The surface that this nanobody covers on its target, a pyridoxamine 5'-phosphate oxidase N-terminal domain-containing protein from an Actinomycetes bacterium, is a patchwork of helices, strands and loops bearing charged, aromatic and small nonpolar side chains. All structures and binding outcomes here are computer predictions based on a model's assessment of the interface, not measurements.

Target sequence: MSATSALGGAQAAFVERARVARLGTTMLDGTPHVVPVCPVLDLDRIVIASAFDRKIANIRDNPAVCVAFDEYSDDWDHGLFQVIVYGDAYLVESGPEFDRDAALLNEKFPQYAVSAYPIEVGSTVIIEIRIVRVSSFGL

Starting nanobody: QLQLVESGGGLVQAGGSMRLSCAASGSITGVSTGWHRQAPGKQRELVAAIVDEDTYYDDSVKGRFTISRDNTKNTVYLQMNSLKVEDTAVYYCARQSSFPGLRAYWGQGTQVTVSS

Predicted starting complex, target first:
Amino acid sequence: MSATSALGGAQAAFVERARVARLGTTMLDGTPHVVPVCPVLDLDRIVIASAFDRKIANIRDNPAVCVAFDEYSDDWDHGLFQVIVYGDAYLVESGPEFDRDAALLNEKFPQYAVSAYPIEVGSTVIIEIRIVRVSSFGL
Amino acid sequence: QLQLVESGGGLVQAGGSMRLSCAASGSITGVSTGWHRQAPGKQRELVAAIVDEDTYYDDSVKGRFTISRDNTKNTVYLQMNSLKVEDTAVYYCARQSSFPGLRAYWGQGTQVTVSS
Repeated sequence: MSATSALGGAQAAFVERARVARLGTTMLDGTPHVVPVCPVLDLDRIVIASAFDRKIANIRDNPAVCVAFDEYSDDWDHGLFQVIVYGDAYLVESGPEFDRDAALLNEKFPQYAVSAYPIEVGSTVIIEIRIVRVSSFGL
Repeated sequence: QLQLVESGGGLVQAGGSMRLSCAASGSITGVSTGWHRQAPGKQRELVAAIVDEDTYYDDSVKGRFTISRDNTKNTVYLQMNSLKVEDTAVYYCARQSSFPGLRAYWGQGTQVTVSS
């Protein structure tokens, strides 16, 4: 089964519209690390721009990651939605793959171009997460 | 807001050594700090970064540069050994963050000039 078949239409639409998600990585000693990220869905992958920080150090040692997407409201019967993506992370620092991913990120988040941390070779690490499996609620 | 101030640059002969300091206005525990450099006509590039015990180095400086920290002084250091003319640049230290923030924390930087 291909990675694109693991994310159904409703799940994909939910993930596509998300502006922020939570990326889970694992420290070398097993300690969990969870941070907000700005994700882009591209077919069977989730793409994230990152500085060289804790999540990057963690991925270098253990590529297994998860990404939580949610939508909350006080209507607990009908207004709670969740997608959890489990995947393997790959780091891209330059080259055509970087350029393609940077274009996707800049399109969804044009704020990068005018930010303190624009997406640039030499400063940005792009995280490509290959989706392995998905769980969801409310969709 | 965490402020970072660079110092320690200057003129050095190729093959020499130099240590840069990055003094923080507050705790650096859990804060990713990066040393960047910008040579004339080139884009700014990350040279090295540190978060707690974990370090990153650009391939061009591996084995020659060492990033370290002193949490009691809230200071990050870049020890530069076996310097080359191509290491000539303005060096900046900055907090590493990929989540959108309100401000850049780029200071004036410190000039490192390596002469042959």

Residues are numbered sequentially along each chain, not by an antibody scheme.

## Round 1: Thr33Ile

Thr33Ile, in CDR1, ranks better than the start and becomes the working design. Neither side chain makes a lasting contact with the target, so any effect is presumably indirect. Nanobody Ala49 takes over from Leu46 against target Phe52, though this does not clearly explain the gain.

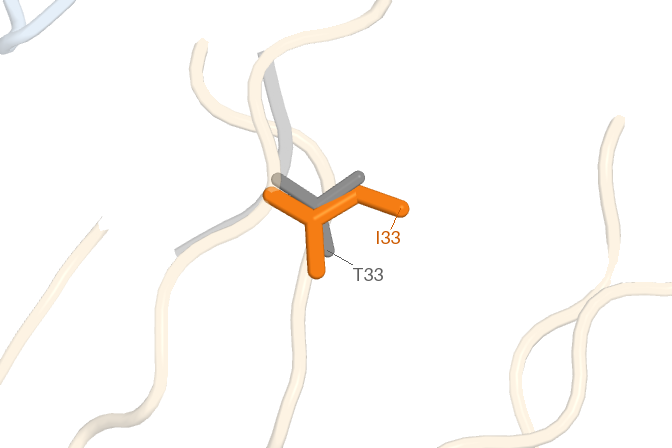
Thr33Ile, with the old side chain gray and the new one orange; target residues, blue in close-ups, are too distant to appear here. The close-ups each come from a single predicted structure, whose polar contacts are dashed; a bond that most other predictions lack is treated as absent in the text.

## Round 2: Ser97Thr

Ser97Thr, in CDR3, leaves predicted affinity about the same and is not kept. Both small hydroxyl side chains rest against target Tyr117. Nanobody Ser98 gains a hydrogen bond to target Asp53, without evident benefit.

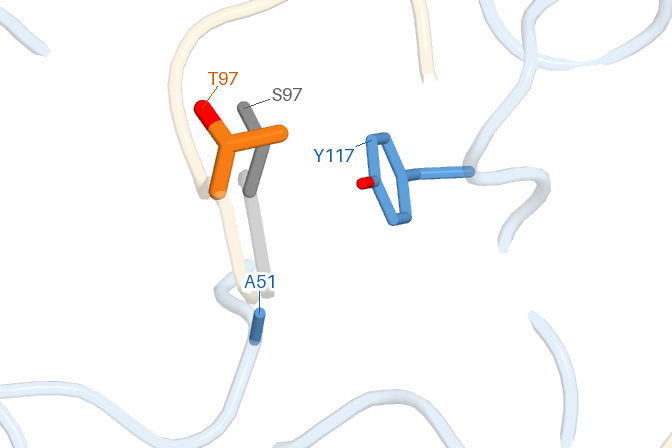
Ser97Thr beside target Ala51 and Tyr117.

## Round 3: Asp52Lys

With Asp52Lys, in CDR2, the modelled interaction gets far weaker, so aspartate stays. Its carboxylate forms a salt bridge with target Arg54, whereas the variant cannot be placed reliably on the target. Reversing the charge probably turns an attraction into a repulsion.

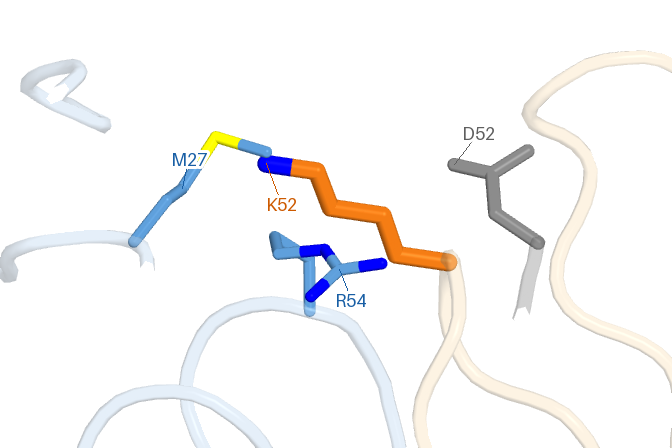
Asp52Lys laid onto the earlier design's pose, with target Met27 and Arg54.

## Round 4: Ser32Thr/Phe99Leu

Ser32Thr/Phe99Leu is predicted to bind far worse and is dropped. In the working design, Ser32 of CDR1 hydrogen-bonds to the backbone of target Phe52 and touches Asp53, while Phe99 of CDR3 lies against target Pro36. Both replacements are chemically mild, yet the variant has no dependable binding geometry, and either could be responsible.

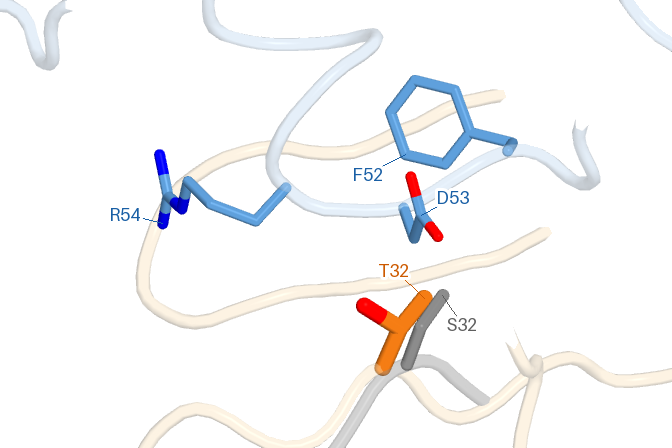
Ser32Thr with target Phe52, Asp53 and Arg54.

## Round 5: Thr55Tyr

Thr55Tyr, in CDR2, ranks about level with the working design, which keeps threonine. Thr55 makes a backbone hydrogen bond to target Arg60, while tyrosine finds no steady partner. Changes elsewhere may cancel out: nanobody Pro100 gains a backbone hydrogen bond to target Tyr112, for example, as Ser32 loses its bond to target Phe52.

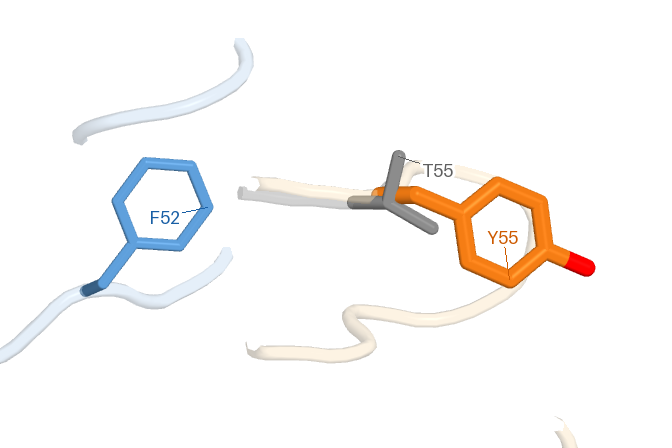
Thr55Tyr near target Phe52.

## Round 6: Ser98Val

Predicted affinity is lower with Ser98Val, in CDR3, and serine is retained. Serine sits against target Ser50 and Ala51 and hydrogen-bonds to Lys55. Valine exchanges these contacts for one with target Tyr117, suggesting that a branched hydrocarbon suits this polar spot less well than a small hydroxyl group.

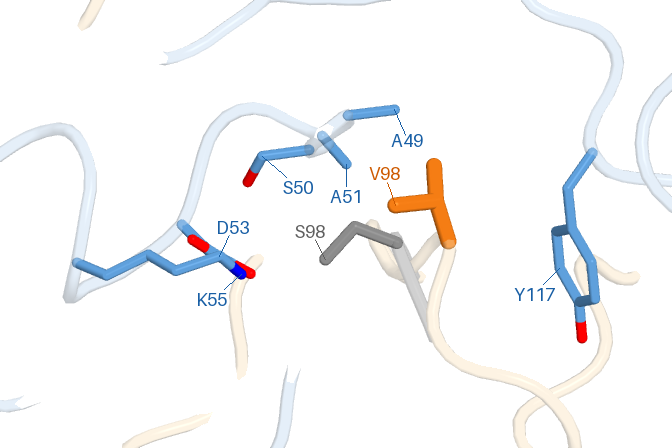
Ser98Val among target Ser50, Ala51, Lys55 and Tyr117.

## Round 7: Val51Gln

Val51Gln, in CDR2, ranks far worse and is set aside. Valine nestles against target Asp53 and Arg54, its backbone hydrogen-bonded to the latter. The variant's placement is uncertain, but the longer, polar glutamine may not fit where the chains approach so closely.

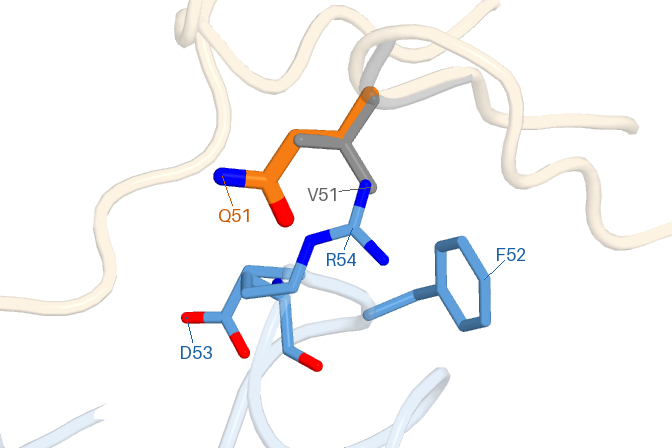
Val51Gln laid onto the earlier design's pose, with target Phe52, Asp53 and Arg54.

## Round 8: Ser32Lys/Tyr56Ala

The Ser32Lys/Tyr56Ala variant is expected to be a much weaker binder and goes no further. Lysine puts a long chain where serine meets the backbone of target Phe52. Alanine removes a CDR2 ring that touches target Phe52 and Arg60 and hydrogen-bonds to Glu93. No reliable complex emerges, and the two effects cannot be separated.

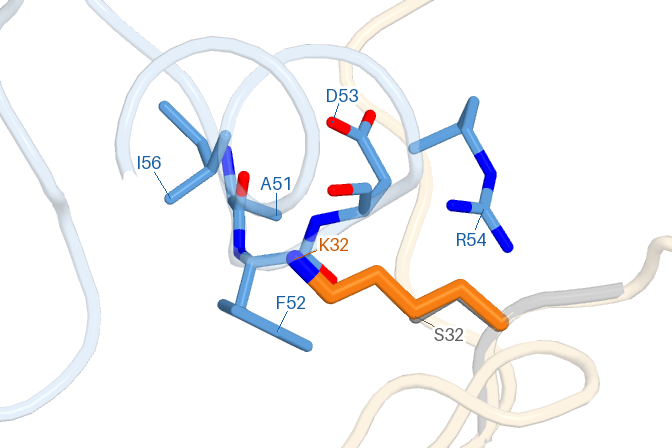
Ser32Lys laid onto the earlier design's pose, near target Phe52, Asp53 and Arg54.

## Round 9: Arg103Ser

Arg103Ser, in CDR3, leaves the modelled interaction essentially unchanged and is not adopted. Arginine only grazes target Ala116 and Tyr117. Serine settles against Tyr117, but nanobody Ser97 loses that ring and Ser98 loses target Ala51, perhaps an even trade.

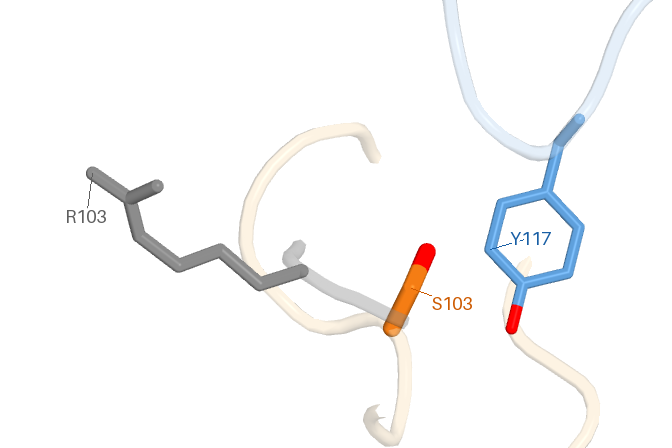
Arg103Ser beside target Tyr117, with the old binder laid onto the new pose.

## Round 10: Asp54Gln/Ser97Tyr

Asp54Gln/Ser97Tyr is predicted to bind worse, so the working design stands. In CDR2, Asp54 forms a salt bridge with target Arg54 but lies near the like-charged Asp61. Glutamine instead hydrogen-bonds to target Asp61 and the Ala57 backbone, while tyrosine preserves serine's contact with target Tyr117. Nanobody Val51 also loses its backbone bond to Arg54. A looser hold on that arginine may be the cost, although this round isolates neither replacement.

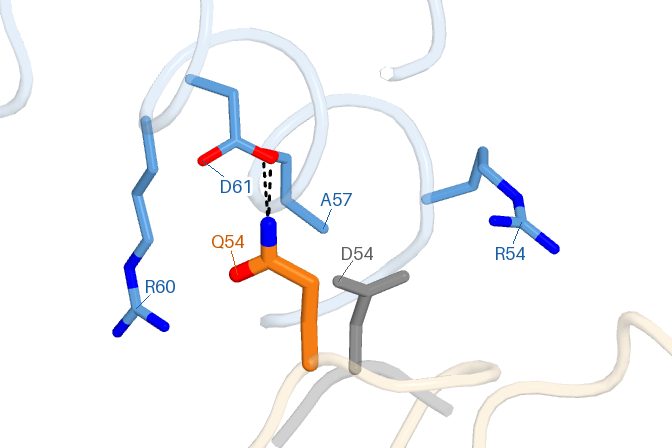
Asp54Gln with target Arg54, Ala57, Arg60 and Asp61.

## Round 11: Ser97Arg/Ser98Ile

Ser97Arg/Ser98Ile ranks far worse and is discarded. Between them, the two serines touch target Tyr117, Ser50 and Ala51 and hydrogen-bond to Lys55; the variant has no trustworthy pose. Losing the small polar residue at 98 may hurt as it did with valine, but the arginine could also contribute.

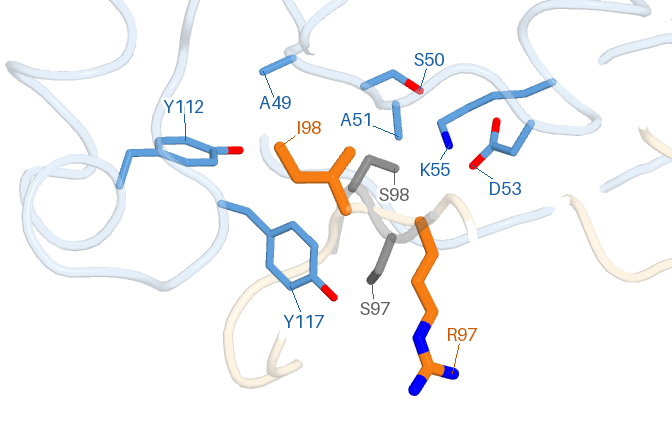
Ser97Arg/Ser98Ile near target Ser50, Ala51, Lys55 and Tyr117.

## Round 12: Asp54Tyr/Phe99Val

Asp54Tyr/Phe99Val weakens the modelled interaction and is not kept. Tyrosine still touches target Ala57 but cannot form aspartate's salt bridge with target Arg54, which pairs with nanobody Glu53 instead. Valine scarcely reaches target Pro36, where the phenylalanine ring rests. Either loss could account for the result.

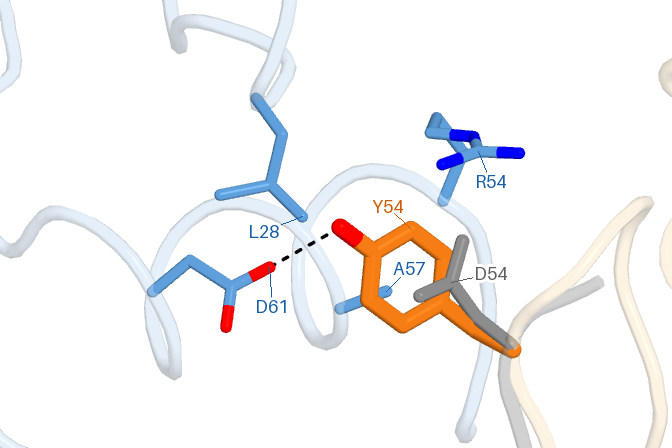
Asp54Tyr with target Leu28, Arg54, Ala57 and Asp61.

## Round 13: Tyr56Lys

Predicted affinity is far higher with Tyr56Lys, which enters the working design. Lysine keeps the contact with target Phe52, gives up the one with Arg60, and replaces the hydrogen bond to Glu93 with a salt bridge. Its hydrocarbon stem and positive tip appear well matched to an aromatic ring beside a carboxylate. Nanobody Val51 also meets Phe52, while losing its backbone bond to target Arg54.

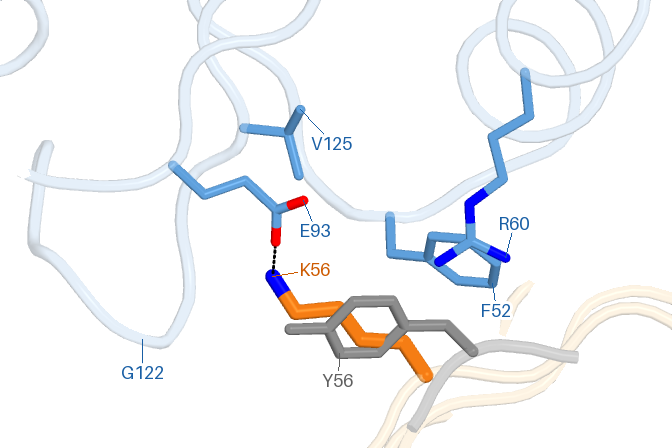
Tyr56Lys among target Phe52, Arg60 and Glu93.

## Round 14: Val51Tyr

Val51Tyr is predicted to bind much worse, and valine remains. Valine now touches target Phe52, Asp53 and Arg54, whereas the tyrosine variant cannot be positioned with confidence. Together with the glutamine result, this suggests little room for a larger side chain.

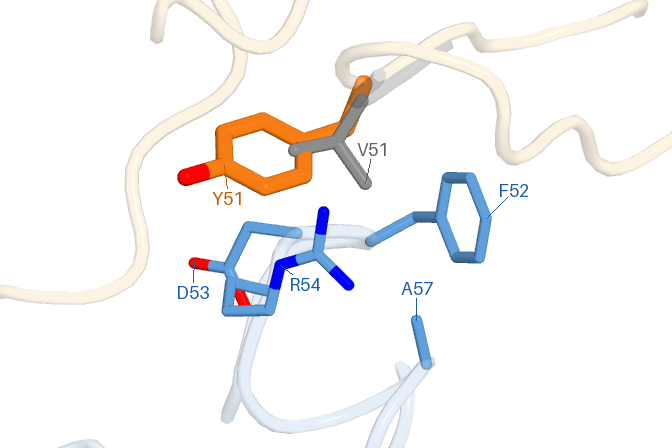
Val51Tyr with target Phe52, Asp53, Arg54 and Ala57.

## Round 15: Lys56Glu

Lys56Glu makes the modelled interaction far weaker, so lysine stays. Glutamate still lies against target Phe52 and even forms a salt bridge with Arg60, but it brings negative charge close to Glu93, lysine's partner. Nanobody Thr55 also loses its backbone bond to Arg60. Complementing Glu93 seems to matter more than pairing with the arginine.

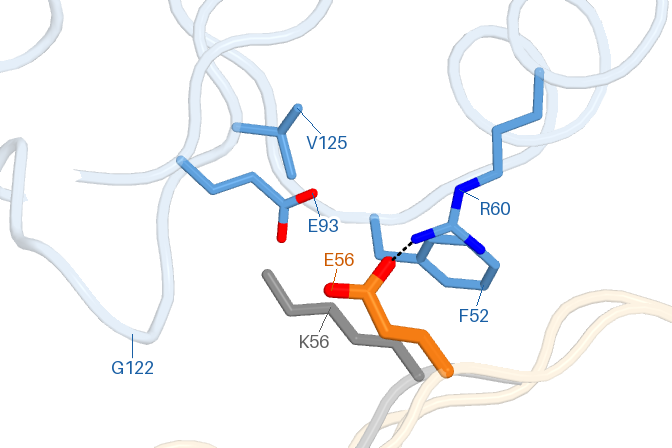
Lys56Glu among target Phe52, Arg60 and Glu93.

## Round 16: Asp54Gln

Asp54Gln, this time alone, ranks worse and is left behind. Glutamine removes the like-charge encounter with target Asp61 and hydrogen-bonds to Asp61, Arg60 and the Ala57 backbone. These bonds apparently do not repay the loss of aspartate's salt bridge with target Arg54 and its contact with Phe52.

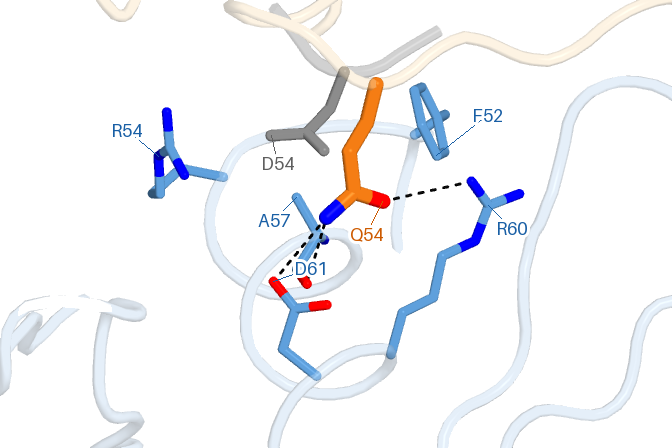
Asp54Gln with target Phe52, Arg54, Ala57, Arg60 and Asp61.

## Round 17: Arg95Asn/Ser97Val

Arg95Asn/Ser97Val, in CDR3, is expected to give a stronger binder, and both replacements join the working design. Arginine's backbone hydrogen bond to target Tyr117 disappears, and asparagine has no lasting contact. Valine lies against Tyr117 as serine did, while nanobody Ala104 leaves it. Backbone hydrogen bonds form from nanobody Phe99 to Tyr117 and from Val51 to target Arg54. The loop may sit more favorably, but neither replacement can be credited alone.

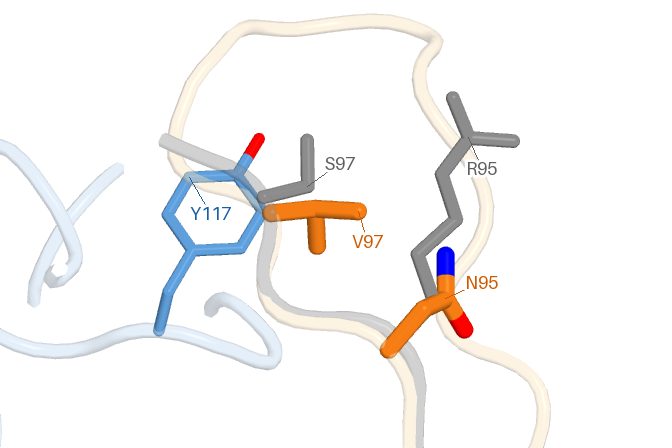
Arg95Asn/Ser97Val beside target Tyr117.

## Round 18: Ser32Arg

With Ser32Arg, predicted affinity is far lower, and serine is kept. The variant yields no reliable complex. Arginine is probably too large for the place where serine touches target Asp53 and bonds to the Phe52 backbone, a reading consistent with the paired replacements that put threonine or lysine here.

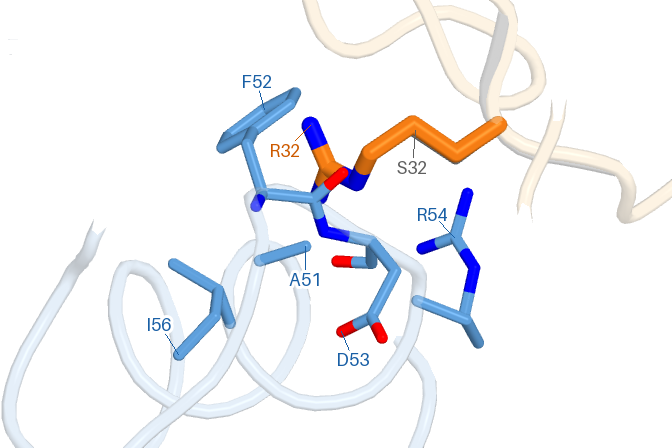
Ser32Arg laid onto the earlier design's pose, near target Phe52, Asp53 and Arg54.

## The design and its target

The best design of the series carries Thr33Ile/Tyr56Lys/Arg95Asn/Ser97Val. It ranks far better than the start, and its interface is predicted with confidence.

Final nanobody: QLQLVESGGGLVQAGGSMRLSCAASGSITGVSIGWHRQAPGKQRELVAAIVDEDTKYDDSVKGRFTISRDNTKNTVYLQMNSLKVEDTAVYYCANQVSFPGLRAYWGQGTQVTVSS

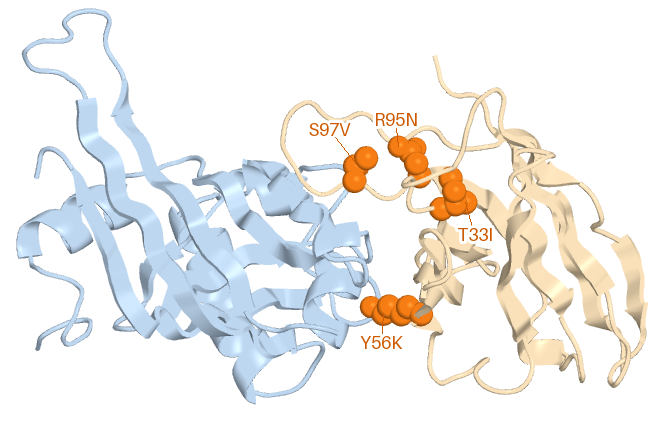
The final complex, with the target pale blue, the nanobody pale orange and side chains that differ from the start as orange spheres.

The predictions favor a binder that fits closely around target Phe52, Asp53 and Arg54 and complements the nearby charges. In CDR2, that means lysine at 56 to lie against target Phe52 and pair with Glu93, and aspartates at 52 and 54 to hold target Arg54. The close fit calls for compact side chains, the nanobody's Ser32 and Val51.

In CDR3, they favor a small polar serine at 98 against target Ser50 and Ala51. Nanobody Phe99 covers target Val20, Pro36, Val37 and Cys38, and Val97, accompanied by Asn95, meets target Tyr117, although these preferences rest on paired replacements. Isoleucine is favored at 33 without direct contact, while positions 55 and 103 tolerate the alternatives tried.

The changes to avoid in the binder, by these predictions, are added bulk at 32 or 51, a branched hydrocarbon at 98, charge reversal at 52 or 56, and trading the salt bridge at 54 for neutral hydrogen bonds.